Side-chain changes in a minibinder against a bacterial flavodoxin-like fold protein

The starting design was a 66-residue minibinder that lay along its target, a bacterial flavodoxin-like fold domain-containing protein, with two helices and an edge strand. All structures and binding effects described here came from computation rather than experiment.

Target sequence: MARQFAAADTIVIAAPYWDLSFPAMVKQYLEFINVVGITFEYTDDGIPRGLCKANKLYYVMTAGGNFVPEDFGYGYVKTLCQSFYGIKDVELISATGLDVYGADVSLILNEAVNKIK

Starting binder sequence: GLLATLLYEVRRMQRNRTPLPPLRPSDRFVIEKGEVRVEILVFGNYFVIAFVKASSEAADRFLRHD

Predicted starting complex, target first:
């Protein structure tokens, strides 16, 4: 898992927004790929330095509610990428409010798709 | 393109939360188109990860538009 992650030129992670964050299996995956000497290393000063080839990661998510702070799912992955993996360019693709009473789900999703272009 | 496809797939996953199984891909796909190769791992209803092998321009074109 870690060598495949480190060798990619671009990465896409797609996960639902649950309980302020991503699903627990994403964290389990991240723990399996956080391998010193494969995805990152430590400098002599104990600062992480990236070993991943990728310069870009996309994080794709949907959320049911309108209260969707970005810090604890997408933001966690972004910080890990930038601080450990050396993946500088991390972009969020999202659609929120999809389960709110009266939401036009198709319209919300189509508008999110249009912003990708 | 792939980003839009994954947005709709994640919406489906969001609605279908289940107890956490052992970490193992439930599906694997490979897409090859011109200078782009993508390997996709699906982890049940929890997340999808895609590994793109391509130049930045080819990846962007494939992921956003194609």
């Amino acid at each position: 898992m870690a060598r495949q992650f480190a060798a990619a030129d671009t990465i896409v992670i797609a996960a639902p927004y649950w309980d302020l964050s991503f699903p627990a299996m994403v964290k389990q995956y991240l723990e399996f790929i956080n391998v010193v000497g494969i995805t990152f290393e430590y400098t002599d000063d104990g600062i992480p330095r990236g070993l991943c080839k990728a310069n870009k990661l996309y994080y794709v998510m949907t959320a049911g509610g309108n209260f969707v702070p970005e810090d604890f799912g997408y933001g966690y992955v972004k910080t890990l990428c930038q601080s450990f993996y050396g993946i500088k360019d991390v972009e969020l693709i999202s659609a929120t409010g999809l389960d709110v009473y009266g939401a036009d789900v198709s319209l919300i999703l189509n508008e999110a798709v249009n912003k990708i272009k | 393109g792939l980003l839009a496809t994954l947005l709709y797939e994640v919406r489906r996953m969001q609605r279908n939360r289940t107890p956490l199984p052992p970490l193992r891909p439930s599906d694997r796909f490979v897409i090859e188109k011109g200078e782009v190769r993508v390997e996709i791992l699906v982890f049940g209803n929890y997340f999808v990860i895609a590994f793109v092998k391509a130049s930045s321009e080819a990846a962007d074109r494939f992921l956003r538009h194609d």

The binder's third strand paired with the target backbone from D9 to A14, turning binder F47, I49 and F51 toward largely hydrophobic surface. Its first helix rested on target V12, V60, T62 and L109, the following loop crossed target W18 and M25, and its second helix lay near target Y58 and I116. Each design was made from, and compared with, the best so far, called the working design. Every change refers to a binder residue.

The first design combined V48I and K53S in the third strand. V48 had made a backbone hydrogen bond with target A14. Binder K53 had bonded to the backbone of target A7 and formed a salt bridge with target D9, while lying near the target's own K53. The design ranked about level with the start, which was retained. I48 kept the backbone bond, whereas S53 only grazed D9. Losing an attraction and a repulsion together may have evened out.

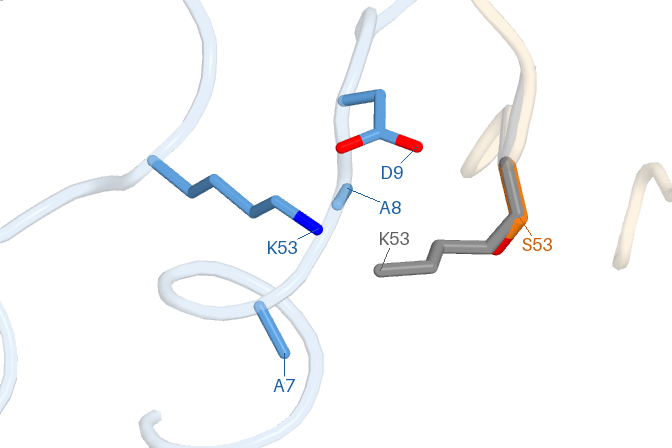
K53S beside target A7, A8, D9 and K53, with the old side chain in gray, the new one in orange and target residues in blue. The close-ups each come from a single predicted structure, whose polar contacts are dashed; some don't hold up in repeat predictions, and the text doesn't count them.

V10A, in the first helix, was paired with Y46H, in the third strand. V10 had touched target A14, A15, P16, M61 and T62, and Y46 had lain against target W18, P23 and M25. This design ranked far higher and became the working design. A10 kept M61 and T62 and gained a backbone hydrogen bond to T62, as did binder R11, while H46 kept P23 and M25. The smaller alanine may have let the helix settle closer, although neither change was tested alone.

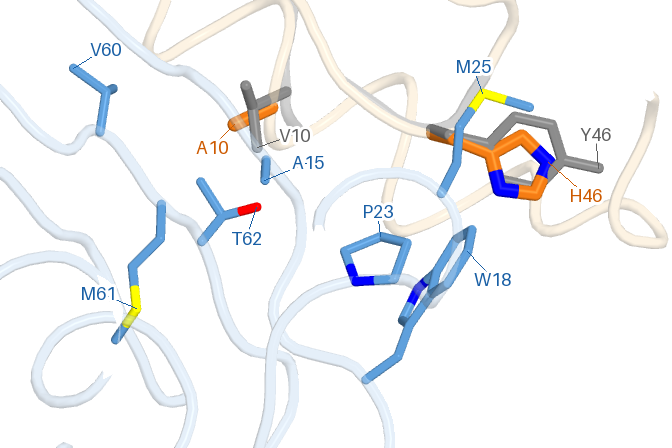
V10A and Y46H with target A15, W18, P23, M25, M61 and T62.

H46N replaced the histidine resting on target P23 and M25. It ranked lower and was dropped. Asparagine reached the same residues, so the contacts did not explain the difference, though a flat ring may cover proline and methionine better than a small amide.

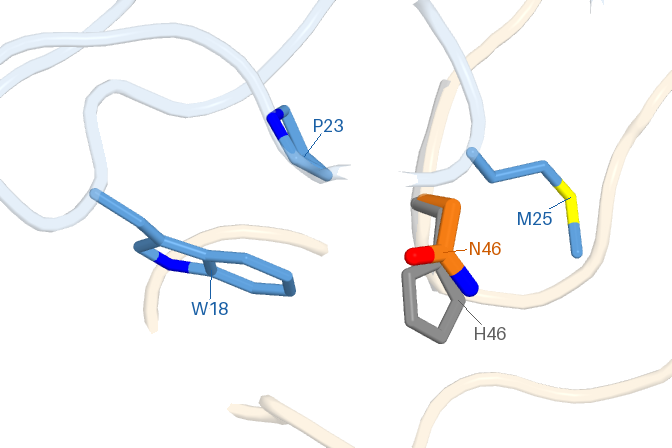
H46N with target W18, P23 and M25.

The next design joined F43V, in the second strand, to H46V. Both old rings had touched target M25, and H46 also met target P23. The pair ranked lower and was set aside. The valines kept those partners, and V46 reached target W18 too. Short branched side chains may have covered M25 less fully, but the cost could not be assigned to either one.

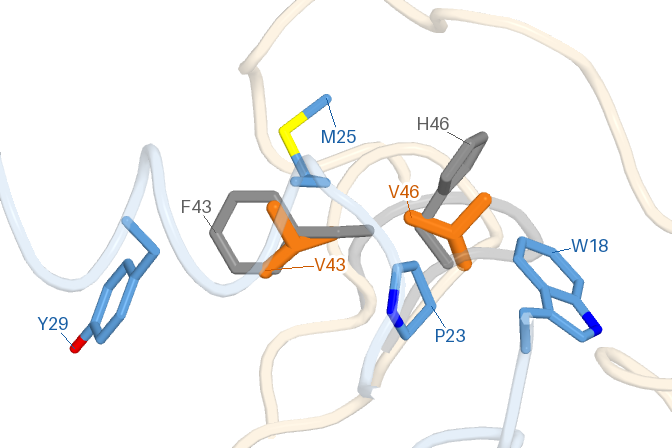
F43V and H46V with target W18, P23, M25 and Y29.

T18N and L20W altered the loop after the first helix, where T18 had only brushed target W18 and L20 had nestled against target A24 and M25. The result ranked far lower and was not kept. N18 remained peripheral, binder W20 touched A24 but not M25, and binder L7 lost target T62. The tryptophan may have been too bulky, or the loop may have depended on its threonine.

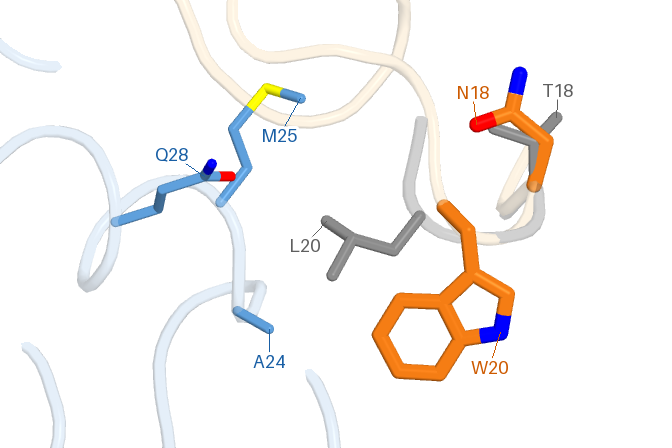
T18N and L20W with target A24, M25 and Q28.

Another design combined L6I, at a first-helix leucine touching target V12, with T18V, at the threonine skimming target W18. It ranked far below the working design and was discarded. I6 added target V60 and binder V18 stayed marginal, but binder L7 lost target T62 and S94, and binder A10 lost target M61. Isoleucine branches next to the backbone and may have unseated the helix. However, both designs that replaced T18 had fallen steeply, so the loop was also a possible cause.

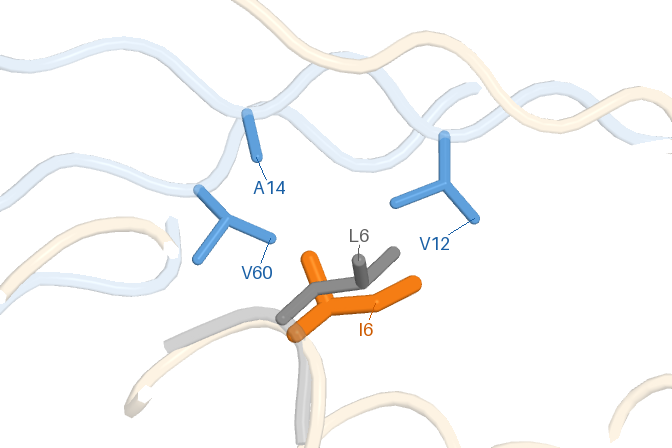
L6I with target V12, A14 and V60.

Y8R changed a first-helix tyrosine that leaned on target L109 and hydrogen-bonded to target N110. The ranking hardly moved, and tyrosine stayed. Arginine kept the N110 bond and gave up L109, which binder R11 now touched. The aromatic ring therefore appeared dispensable.

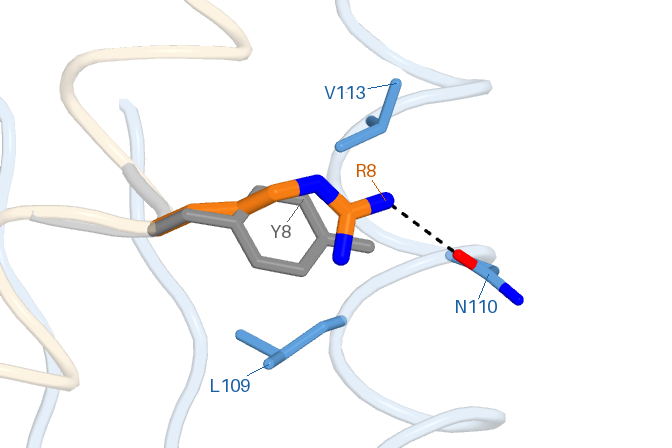
Y8R with target L109, N110 and V113.

Farther along that helix came R11F. The arginine had touched target L98, formed a salt bridge with target D99 and made a backbone hydrogen bond to target T62. This design ranked higher and was carried forward. F11 kept the backbone bond and lay against target T62, L98, V105 and L109, while binder Q14 and R15 gained hydrogen bonds to the backbone of target A63 and L98, respectively. A long, positively charged side chain may have suited this mostly hydrophobic patch poorly, despite its salt bridge.

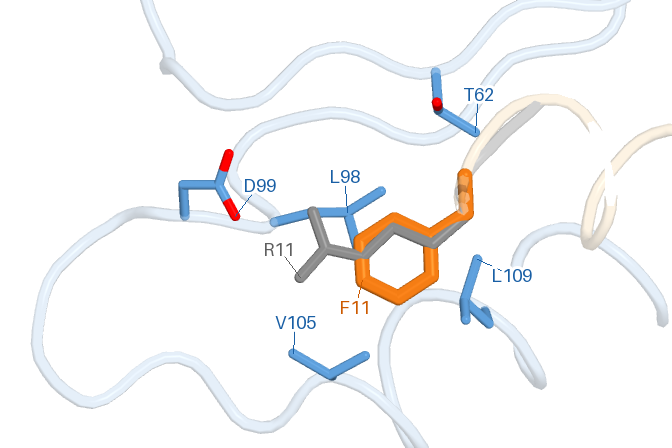
R11F with target T62, L98, D99, V105 and L109.

I49T altered a third-strand isoleucine seated among target F5, I11, I13 and Y29. With threonine the design ranked lower, so isoleucine was retained. T49 touched only Y29. Although equally suited to a strand, the shorter, more polar residue probably left this hydrophobic pocket underfilled.

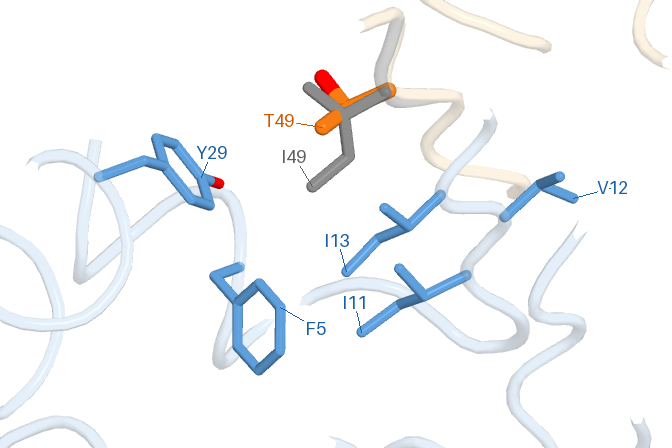
I49T with target F5, I11, I13 and Y29.

H46W was combined with R64F in the second helix. H46 had rested on target P23 and M25. R64 had formed a salt bridge with target E91 and bonded to the backbone of target I116, while sitting near the like-charged target K56. The design ranked far lower and was abandoned. W46 added target W18, and F64 lay on target Y58, I116 and K117 without the polar bonds. Binder L3 also lost target V12, Y58 and I93, suggesting that one or both large rings had disturbed the fit.

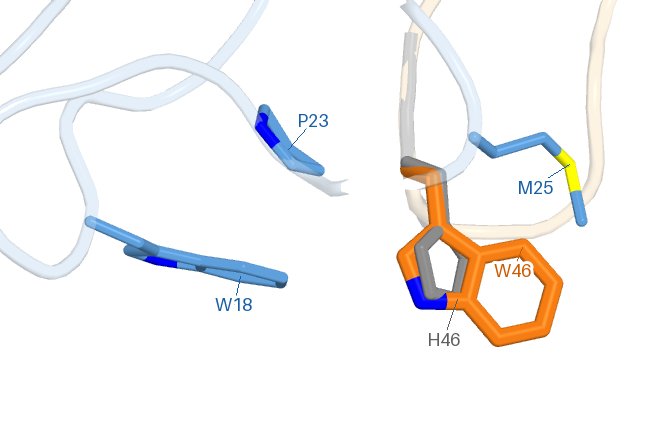
H46W with target W18, P23 and M25.

P21L replaced a loop proline that touched target M25. It ranked much the same and was not adopted. Leucine made only glancing contact with target M25 and Q28, so the proline's packing seemed to contribute little.

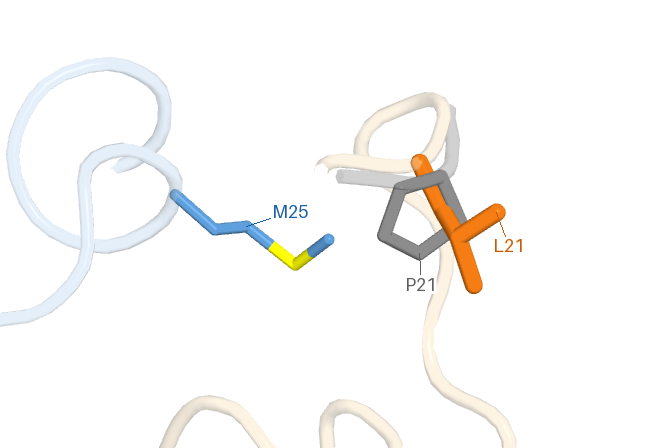
P21L with target M25.

F11Y and Q14Y placed tyrosines in the first helix. F11 had covered target T62, L98, V105 and L109, while Q14 had touched target P16 and hydrogen-bonded to target W18, T62, A63 and D99. Together they ranked lower, leaving the working design unchanged. Y11 kept the phenylalanine's contacts. Y14 lay against target P16, W18, G64 and D99, but of the hydrogen bonds it retained only the one to D99. Loss of the glutamine's network was the likelier cause, though it was not isolated.

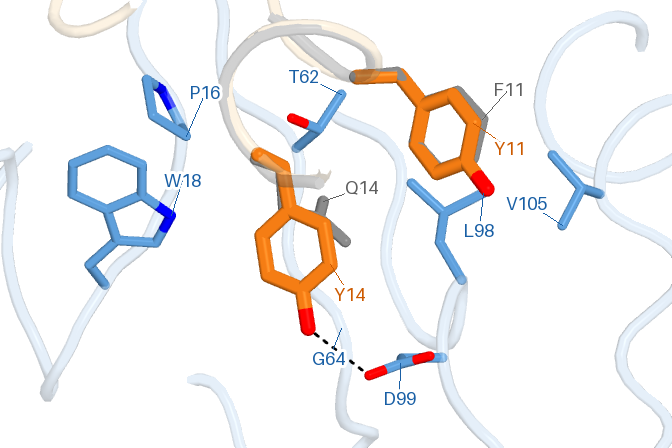
F11Y and Q14Y with target P16, W18, T62, G64, L98, D99 and V105.

P21G and A54G introduced glycines into separate loops. P21 had touched target M25, and A54 had made a backbone hydrogen bond to target D9. This combination ranked higher and became the working design. G21 scarcely met the target, G54 kept the D9 bond, and binder D60 regained a hydrogen bond to target Y58. The contacts offered no clear explanation, although added backbone freedom in either loop may have eased the fit.

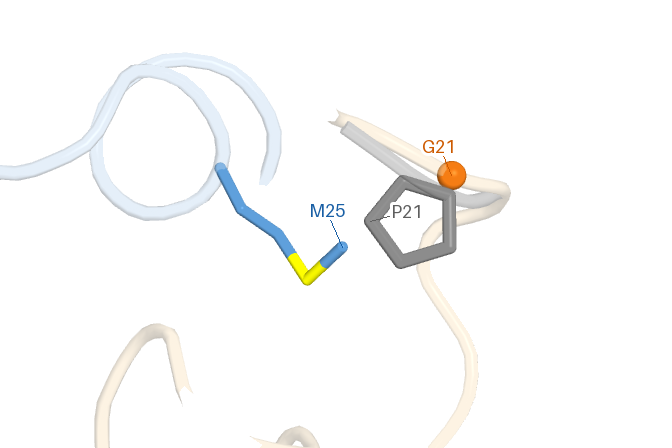
P21G with target M25.

F11D put a negative charge in place of the ring lying on target T62, L98, V105 and L109. The design ranked about the same, and phenylalanine was kept. D11 preserved the backbone bond to T62 but otherwise touched only L109. The earlier gain at this position may thus have owed more to removing arginine than to adding hydrophobic contact.

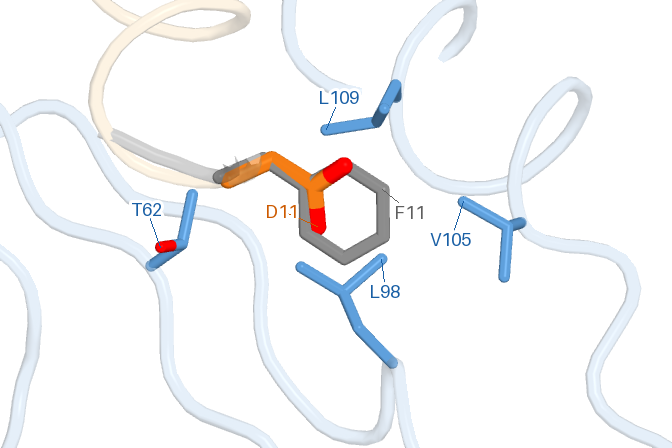
F11D with target T62, L98, V105 and L109.

In the second helix, D60N neutralized the aspartate hydrogen-bonded to target Y58. No real shift in rank followed, and the change was left out. Asparagine only brushed Y58, implying that the bond mattered little.

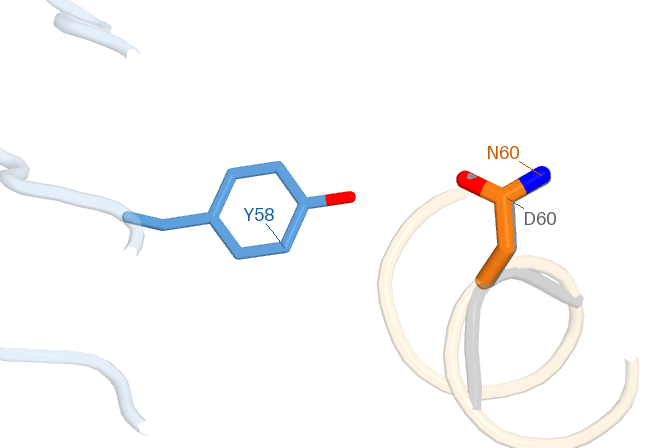
D60N with target Y58.

L20H was paired with F51L. The loop leucine had touched target A24, M25 and Q28, and the third-strand phenylalanine had met target Q4, F5 and A8. The design ranked on a par with the working design, which stood. H20 kept its partners and added a hydrogen bond to Q28, while L51 kept its own and reached target I11. Both sites seemed to accept a medium-sized replacement, unless the effects had cancelled.

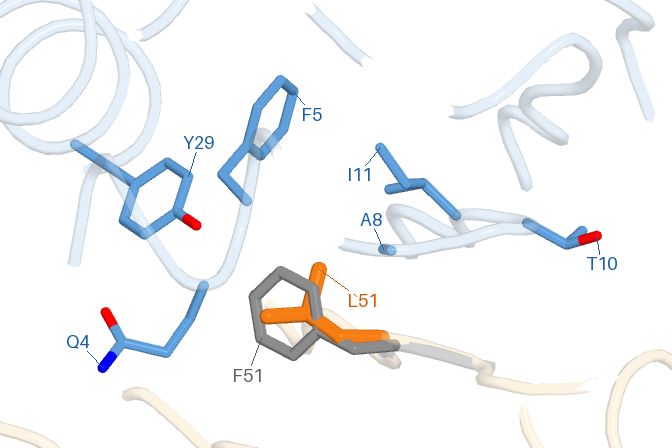
F51L with target Q4, F5, A8 and I11.

R17L changed the loop arginine that lay on target W18 and formed a salt bridge with target D19. It ranked lower, and arginine remained. Leucine found no stable partner on the target. Arginine probably suited this site because it could both lie along an aromatic ring and reach the adjacent acid.

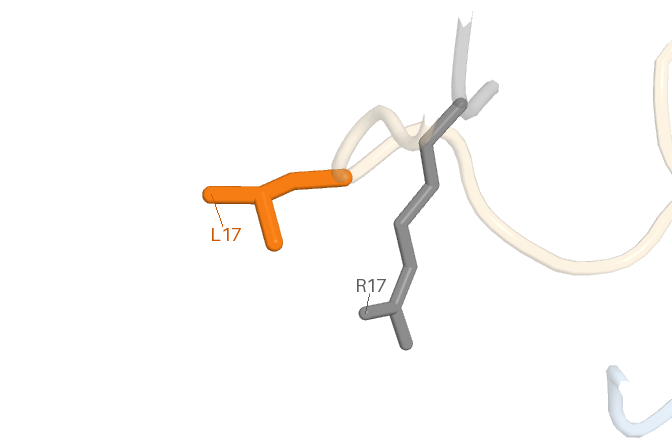
R17L, with the old binder laid onto the new pose and no target residue near enough to be drawn.

E39L replaced a second-strand glutamate hydrogen-bonded to target Q4. The rank was essentially unchanged, so glutamate stayed. Leucine only skimmed Q4, suggesting that this bond was expendable.

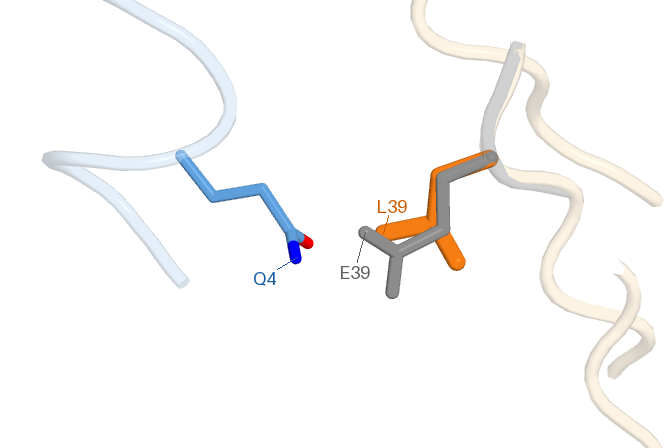
E39L with target Q4.

G21Q restored a side chain where the loop glycine had grazed target M25 and Q28. This design ranked about equally and was not taken up. Glutamine was just as peripheral. Position 21 apparently did not need glycine, which hinted, without proving it, that A54G had supplied the earlier gain.

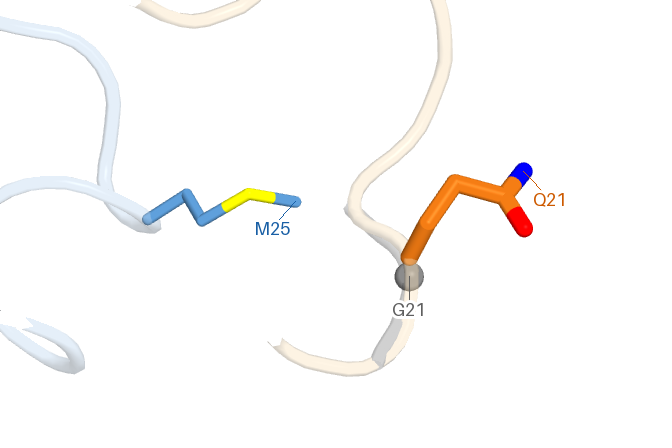
G21Q with target M25.

The best design overall carried V10A, R11F, P21G, Y46H and A54G. It ranked far higher than the start, and its interface was predicted with confidence.

Final binder sequence: GLLATLLYEAFRMQRNRTPLGPLRPSDRFVIEKGEVRVEILVFGNHFVIAFVKGSSEAADRFLRHD

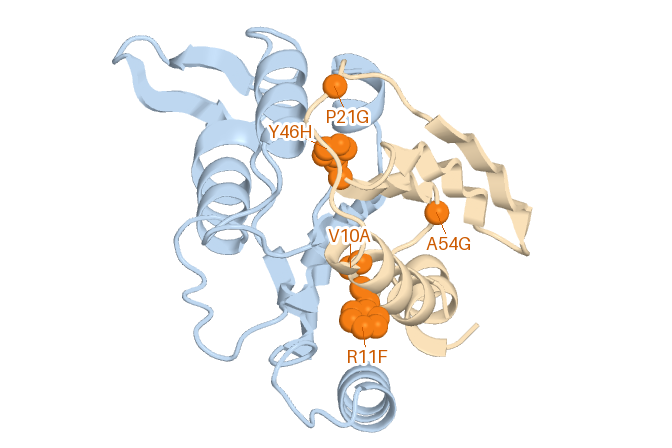
The whole final complex, with the target in pale blue, the binder in pale orange and side chains differing from the start as orange spheres.

For this target, the predictions favored a binder strand paired with target D9 to A14, with a full-sized hydrophobic residue at binder position 49 reaching target F5, I11, I13 and Y29. They also favored a first helix seated closely on target T62, with alanine at 10, glutamine at 14 for hydrogen bonding, and phenylalanine or aspartate rather than arginine at 11. Arginine was preferred at binder position 17, against target W18 and D19, and the compact ring of histidine at 46, over target M25. Support for A10, Q14 and G54 came only from paired changes. Binder L3, L7, L23 and F47 provided hydrophobic contact but were never varied, while positions 8, 21, 39 and 60 tolerated the replacements tried.

The predictions argued against a smaller polar residue at binder position 49, leucine at 17 and asparagine at 46. They also disfavored the pairs that replaced T18 along with L6 or L20, put valines at 43 and 46, or brought large rings to 11 and 14 or to 46 and 64. Added bulk and new contacts did not by themselves improve predicted binding, and several lower-ranked designs had loosened the first helix's existing contacts.